# Mutating a minibinder against a Flavobacteriaceae STAS/SEC14 domain-containing protein

Target sequence: MEEILRTIELEFTTLEFHENFVISRVREGVIISKKQVHDLVEVCSDIYKGKKFVYISKRVNNYNVDPTIYLNIKHVKNLAGIAIVSTKASSINMANFEQVFSKVPFSVFMEMEDALEWVKDILAK

Starting binder: MSKDLKKLAELLKGAKNNPEKIKQIEKLAHQIFIEILEKGKKGEDIFSPEDIDELNYLKKKYLN

Here is the predicted structure of the unmutated complex.
């Protein structure tokens, strides 16, 4: 596992920044919509400053994502991919629906180790 | 597949390089999301794994 560069706490999530990926752990009951995405983009842009990275959502809590946010996410030029990590059937089901709307590489995993391997694959291309 | 998911599947087939279809997809996706939130409060599922596989197939073929 790569070294953690920085941990930043937002109102709706905790972000763990690594050199090439960020792990997000969204809080219970949150609905991720355009406002939350704006905050995420702002922080990630400040940390990575144009360097390519992967966003990993570790879904340990029950929360929802408005899938329309993915239709506009192409404005984040250095976002190389989105990974979802969850063992909950409902969370995986919703993530698979979100995947339909993503314009960037998007994959769902049950294990963090598999997601990290995928990050290496995405960034090596 | 539900009526809304069937509508979404049809919109995906016409979406490539079509801004009007993209707007219709966005509007329908938001409506489906609201249904998921409402049915989630009642413990109901909206779609099956088979429905999602179909939508992803269509997205890969026609949207990308």
């Amino acid at each position: 596992m790569e070294e953690i560069l920085r941990t930043i706490e937002l109102e709706f999530t905790t972000l763990e920044f690594h050199e090439n990926f960020v792990i997000s752990r969204v809080r219970e009951g949150v609905i991720i919509s355009k406002k939350q995405v704006h905050d995420l983009v702002e922080v990630c842009s400040d940390i990575y400053k144009g360097k390519k990275f992967v966003y990993i959502s570790k879904r340990v809590n029950n929360y929802n994502v408005d899938p329309t946010i993915y239709l506009n996410i192409k404005h984040v030029k250095n976002l190389a991919g989105i990974a979802i990590v969850s063992t909950k059937a409902s969370s995986i089901n919703m993530a698979n629906f979100e995947q339909v709307f993503s314009k960037v590489p998007f994959s769902v995993f049950m294990e963090m180790e598999d997601a990290l391997e995928w990050v290496k694959d995405i960034l090596a291309k | 597949m539900s009526k809304d998911l069937k509508k979404l599947a049809e919109l995906l087939k016409g979406a490539k390089n079509n801004p009007e279809k993209i707007k219709q997809i966005e509007k329908l996706a938001h409506q489906i999301f609201i249904e998921i939130l409402e049915k989630g409060k009642k413990g109901e599922d909206i779609f099956s794994p088979e429905d999602i596989d179909e939508l992803n197939y269509l997205k890969k073929k026609y949207l990308n």

The site combines hydrophobic side chains on the target's helices, including Leu71, Phe97, Val100 and Phe101, with loops around Asn64 and Ser102. The 64-residue binder meets it mainly through helices 2 and 3. All structures are computer models, and all binding effects are predicted from them, not measured.

Mutations are always in the binder. Each mutant is built on and compared with the baseline, the best design so far.

## Ala29→Tyr

Ala29, in helix 2, rests against target Phe101. Does tyrosine here improve binding? No, predicted binding declines. The mutant has no reliable pose, perhaps because the ring needs more room than alanine leaves.

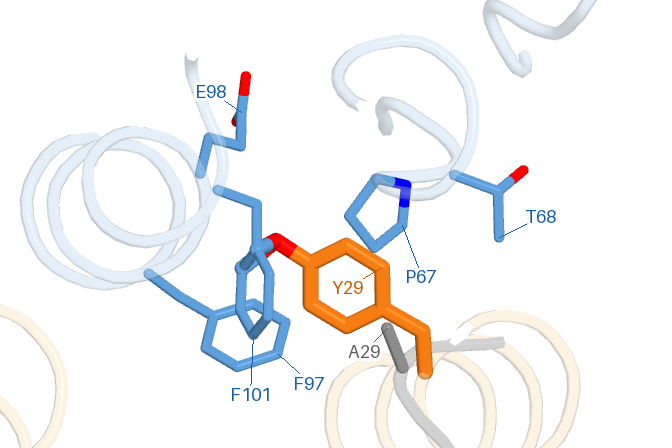
Ala29→Tyr near target Pro67, Thr68 and Phe101, with the old side chain gray, the new one orange and target residues blue. Throughout, dashed lines are the polar contacts of just the one model drawn; the text goes by what most predictions agree on, which may be fewer bonds.

## Leu63→Ile

Leu63, in helix 3, only grazes target Lys103. Suppose it becomes isoleucine: what happens to binding? Little change is predicted. Ile63 meets target Val100, but binder Lys59 loses its hydrogen bond to the target's Ser102 backbone, so small shifts may cancel.

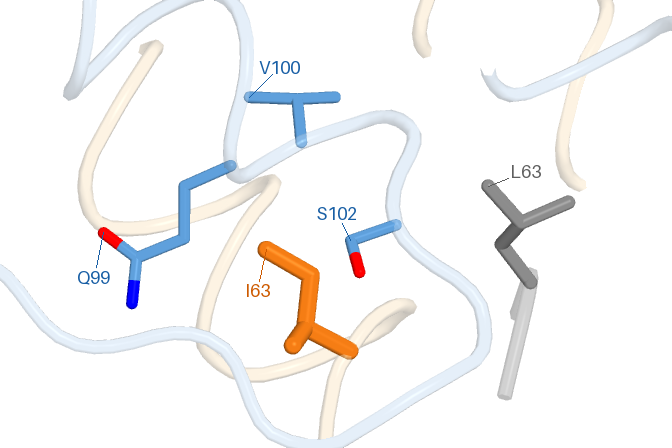
Leu63→Ile near target Gln99, Val100 and Ser102, with the old binder laid onto the new pose.

## Leu8→Met + Glu26→Trp + Lys59→His

Leu8 in helix 1 touches target Phe101, and Glu26 in helix 2 touches Thr68 and Leu71. Lys59 in helix 3 lies against Val100 and hydrogen-bonds to the Gln99 and Ser102 backbone. Could these mutations boost affinity? No, it is expected to stay level. Met8 keeps target Phe101 and Trp26 adds it, while His59 only leans on Gln99. Extra packing may offset the lost hydrogen bonds.

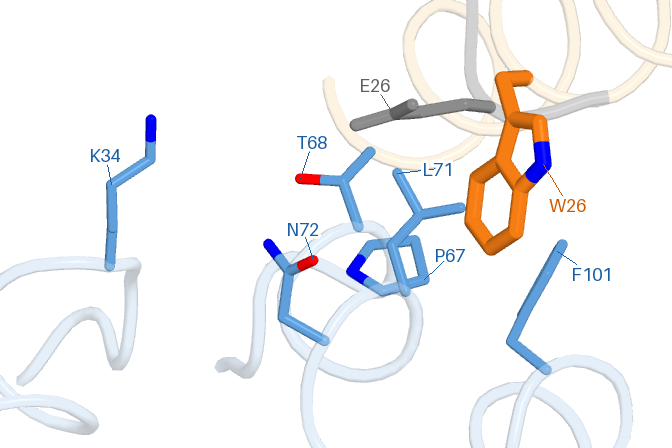
Glu26→Trp near target Thr68, Leu71 and Phe101.

## Asn56→Tyr

Asn56, in helix 3, brushes target Asn96, Gln99 and Val100. Is binding better or worse with tyrosine? Neither, the prediction says. The ring finds no stable partner, so its added surface seems to go unused.

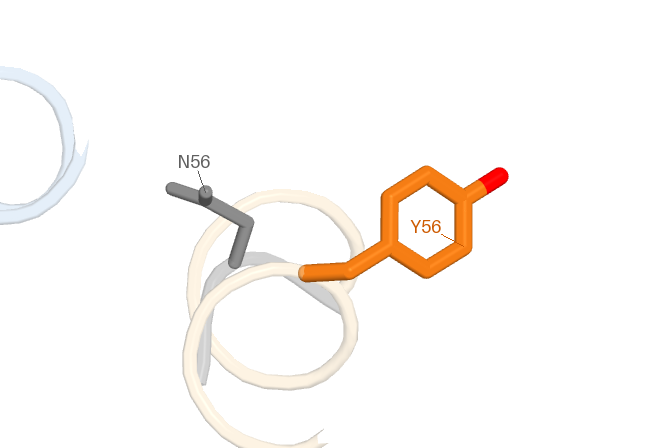
Asn56→Tyr, with the old binder laid onto the new pose and no target residue close enough to draw.

## Ala29→Phe

Does phenylalanine improve on alanine against target Phe101? No, computed binding declines, and no dependable pose emerges. This ring lacks tyrosine's hydroxyl, which points to bulk as their shared problem.

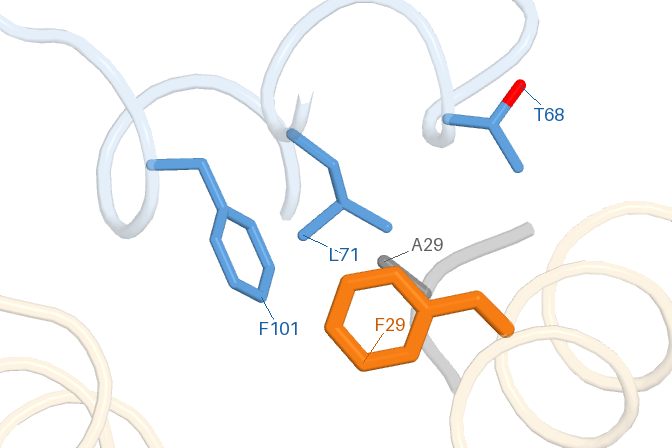
Ala29→Phe near target Thr68, Leu71 and Phe101.

## Ile25→Arg

Ile25, in helix 2, also contacts target Phe101. What happens if arginine replaces it? Predicted binding hardly changes. Arg25 sits near the like charge of target Lys103, but binder Leu5 now reaches target Phe97 and binder Lys59 hydrogen-bonds to Asn96, possibly compensating.

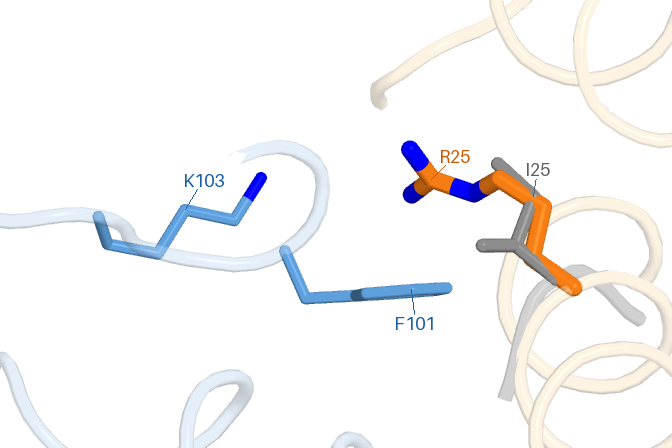
Ile25→Arg near target Phe101 and Lys103.

## Ile32→Val + Leu37→His + Asn56→Asp

In helix 2, Ile32 touches target Phe97 and Leu37 touches Asn64, while Asn56 skims Asn96, Gln99 and Val100. Could this combination raise affinity? No, it is predicted to reduce it, leaving the pose uncertain. Valine may cover Phe97 less well, but the mutations cannot be separated here.

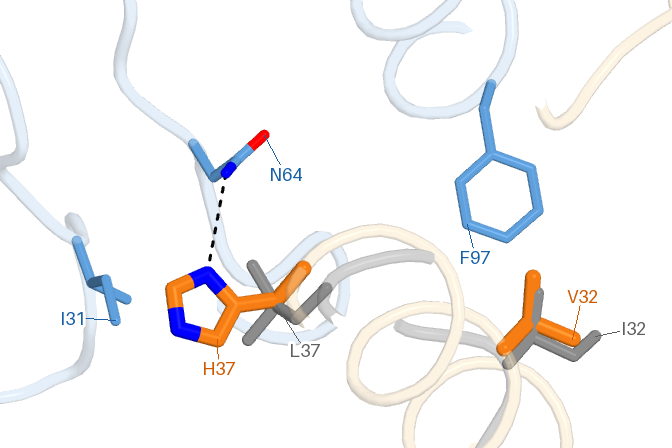
Leu37→His and Ile32→Val near target Ile31, Asn64 and Phe97.

## Ile32→Glu

With glutamate replacing the isoleucine against target Phe97, is binding better or worse? Worse, by prediction, and without a convincing pose. Burying a carboxylate against an aromatic face probably costs hydration and offers little in return.

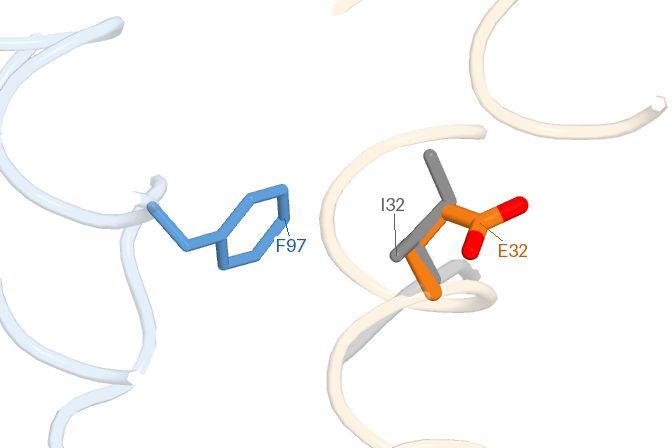
Ile32→Glu near target Phe97.

## Leu37→His

Leu37 lies against target Asn64. Does histidine alone improve binding? No, modelled binding is on a par. His37 keeps the contact and adds a hydrogen bond to Asn64, so this spot appears to tolerate polarity. The earlier combination's loss therefore probably involves Val32 or Asp56.

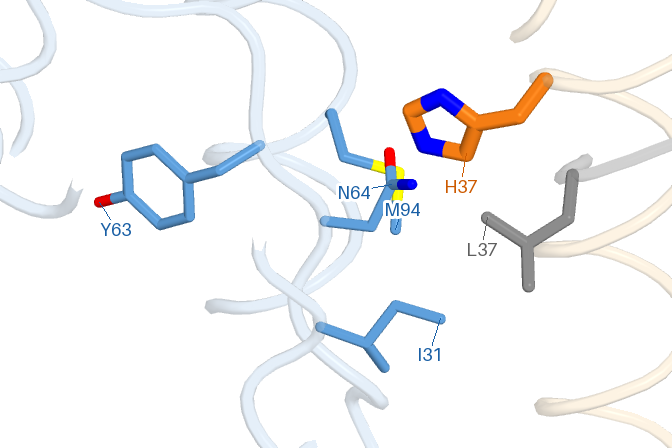
Leu37→His near target Ile31, Asn64 and Met94.

## Glu26→Val + Phe33→Tyr + Lys59→Ile

Phe33, in helix 2, nestles among target Ile31, Asn64, Val65, Asp66, Pro67 and Met94. Glu26 touches Thr68 and Leu71, and Lys59 meets Val100 and the nearby backbone. What happens if all three change? Binding is expected to weaken, and the model finds no trustworthy pose. A hydroxyl may not fit Phe33's niche, and isoleucine cannot make lysine's side-chain hydrogen bonds, but neither explanation is tested alone.

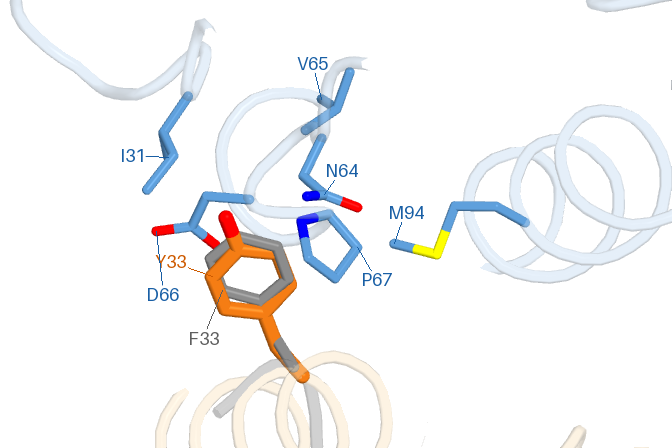
Phe33→Tyr among target Ile31, Asn64 to Pro67, and Met94.

## Ile46→Val

Ile46, in the loop before helix 3, has no lasting target contact. Could valine boost affinity? Yes, the predicted gain is large, and this mutant becomes the baseline. Val46 has no steady partner either, though binder Asn56 gains a hydrogen bond to the target's Val100 backbone. The loop may seat helix 3 differently, but the contacts do not explain so large a gain.

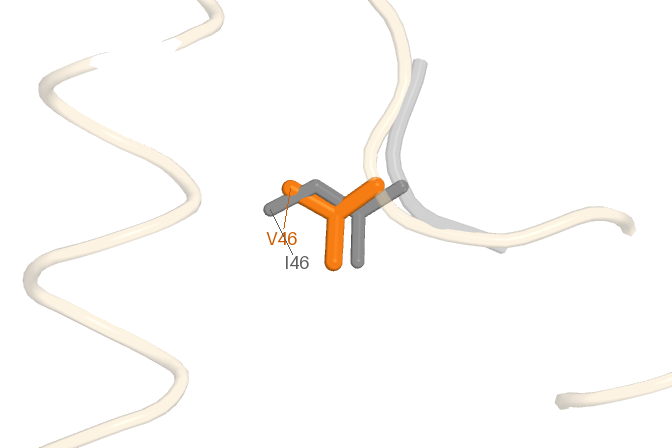
Ile46→Val, with no target residue close enough to draw.

## Ala29→Tyr with Val46

Ala29 still rests on target Phe101. Is tyrosine better or worse in this background? Far worse, the model predicts. Again no reliable pose forms, consistent with crowding.

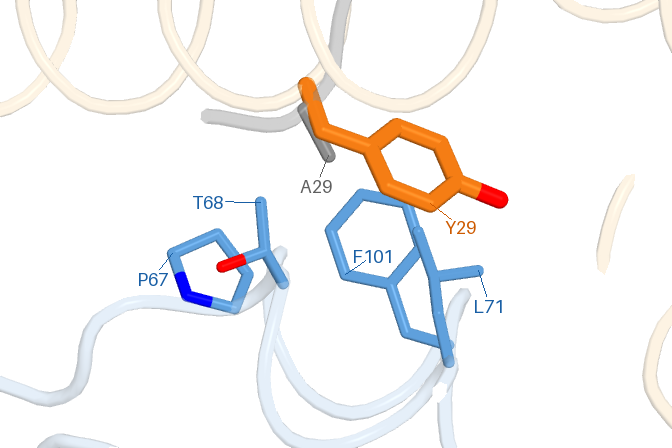
Ala29→Tyr near target Pro67, Thr68, Leu71 and Phe101.

## Leu63→Phe

In this baseline, Leu63 has no steady hold on the target. Does phenylalanine improve binding? Yes, predicted binding improves greatly, and Phe63 is carried forward. It packs against target Leu71 and Lys103, and its backbone hydrogen-bonds to Lys103. Binder Leu12 also gains target Val100. The larger ring probably reaches surface that neither leucine nor isoleucine covers well.

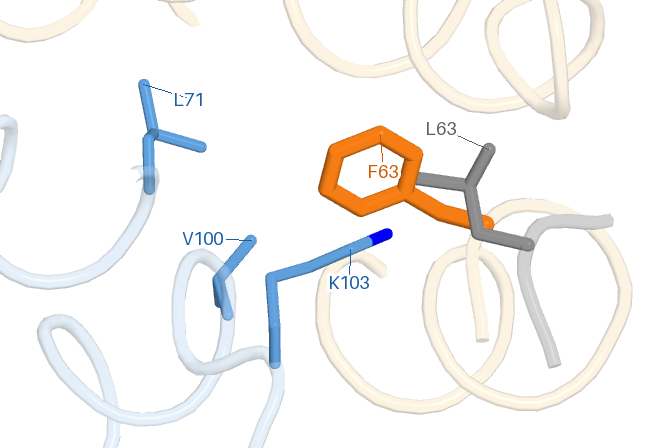
Leu63→Phe near target Leu71, Val100 and Lys103.

## Ala29→Gly + Phe47→Met + Asn56→Gln

Ala29 touches target Phe101, and Phe47, in the loop, touches Asn93 and Phe97. Asn56 now lies on Val100 and hydrogen-bonds to the Asn96 and Val100 backbone. Suppose all three change: what happens? Binding is predicted to improve, and all three join the baseline.

Gly29 only skims the target, and Met47 keeps Phe97. Gln56 lies against Asn96 and hydrogen-bonds to its backbone and to Gln99. Binder Glu26 gains a salt bridge with target Lys34, binder Leu8 moves from Phe101 to Phe97, and binder Lys59 loses its bond to Gln99. Less bulk at 29 and a longer amide at 56 may settle the helices, though no mutation can be credited alone.

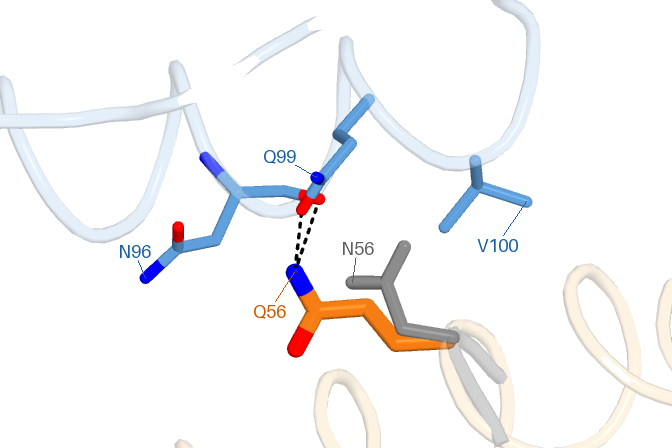
Asn56→Gln near target Asn96, Gln99 and Val100.

## Lys59→Arg

Lys59 lies against target Val100 and hydrogen-bonds to the Ser102 backbone. Could arginine boost affinity? No, computed affinity falls. Arg59 makes the same contacts, so they leave the loss unexplained.

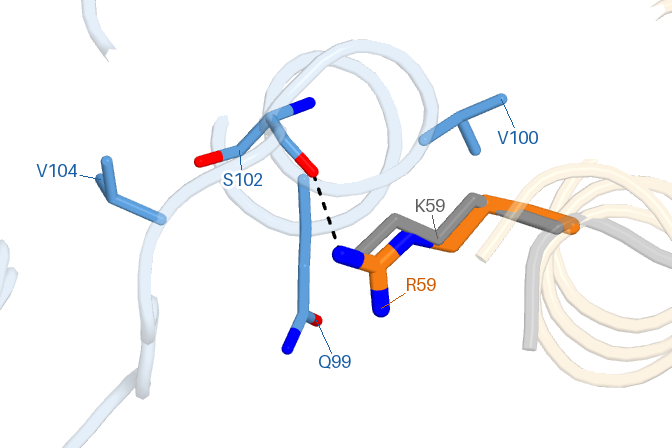
Lys59→Arg near target Gln99, Val100 and Ser102.

## Leu8→Ser

Leu8 now rests on target Phe97. Is binding better or worse with serine? The prediction is much worse, with no settled pose. A small polar side chain probably uncovers Phe97 and may loosen the binder's own core.

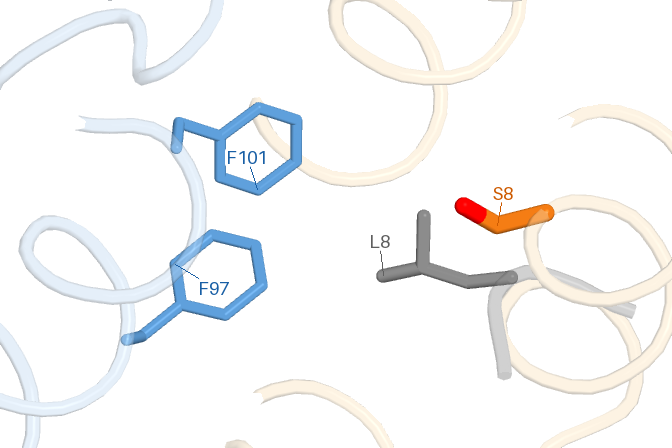
Leu8→Ser near target Phe97 and Phe101.

## Glu26→Pro + Ile52→Pro + Lys59→Arg

Glu26 pairs with target Lys34 and touches Thr68 and Leu71. Ile52, in helix 3, meets Asn93 and Asn96, while Lys59 holds Val100 and Ser102. Does this combination improve binding? No, predicted binding drops sharply, and no credible pose remains. Arg59 is unfavorable alone, and the prolines, lacking backbone NH groups, probably add to the loss by distorting helices 2 and 3.

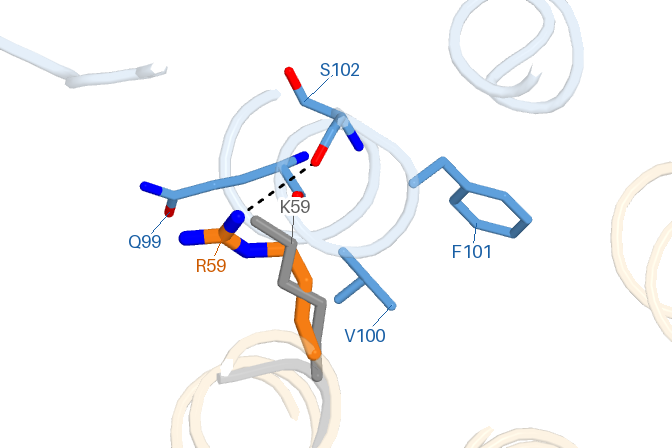
Lys59→Arg near target Gln99, Val100, Phe101 and Ser102.

## The final design

The best design carries Ala29→Gly + Ile46→Val + Phe47→Met + Asn56→Gln + Leu63→Phe. It has a confidently modelled interface and is predicted to bind far better than the start.

Final binder: MSKDLKKLAELLKGAKNNPEKIKQIEKLGHQIFIEILEKGKKGEDVMSPEDIDELQYLKKKYFN

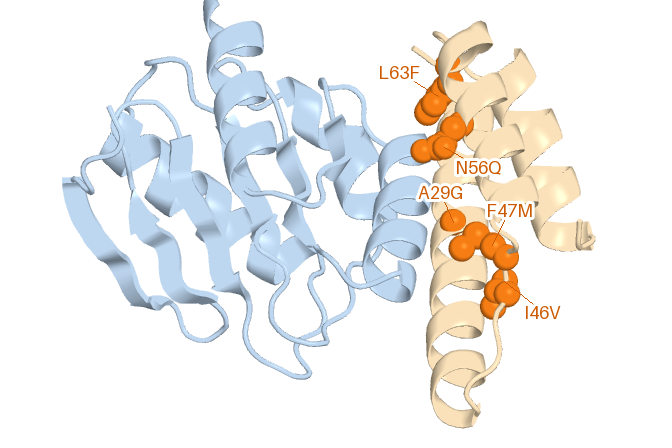
The final complex, with the target pale blue, the binder pale orange and side chains that differ from the start as orange spheres.

## What this target wants

The predictions favor hydrophobic cover for the target's helices. Binder Leu8, Ile32, Ile36, Met47 and Leu55 surround target Phe97, while binder Leu12 and Leu55 meet Val100 and Ile25 meets Phe101. An aromatic ring at binder position 63 reaches target Leu71 and Lys103, and binder Phe33 fills the niche beside the target's Asn64 loop. Valine is favored at binder position 46, for unclear reasons.

Polar partners complete the modelled interface: binder Glu26 with target Lys34, His30 with Asp66, Gln56 with Asn96 and Gln99, and Lys59 with the Ser102 backbone. Binder positions 25 and 37 appear more forgiving.

The predictions favor keeping binder position 29 small, and avoiding aromatic rings there, serine at 8, glutamate at 32 and arginine at 59. Helix prolines and tyrosine at 33 also look risky, though they appear only in combinations.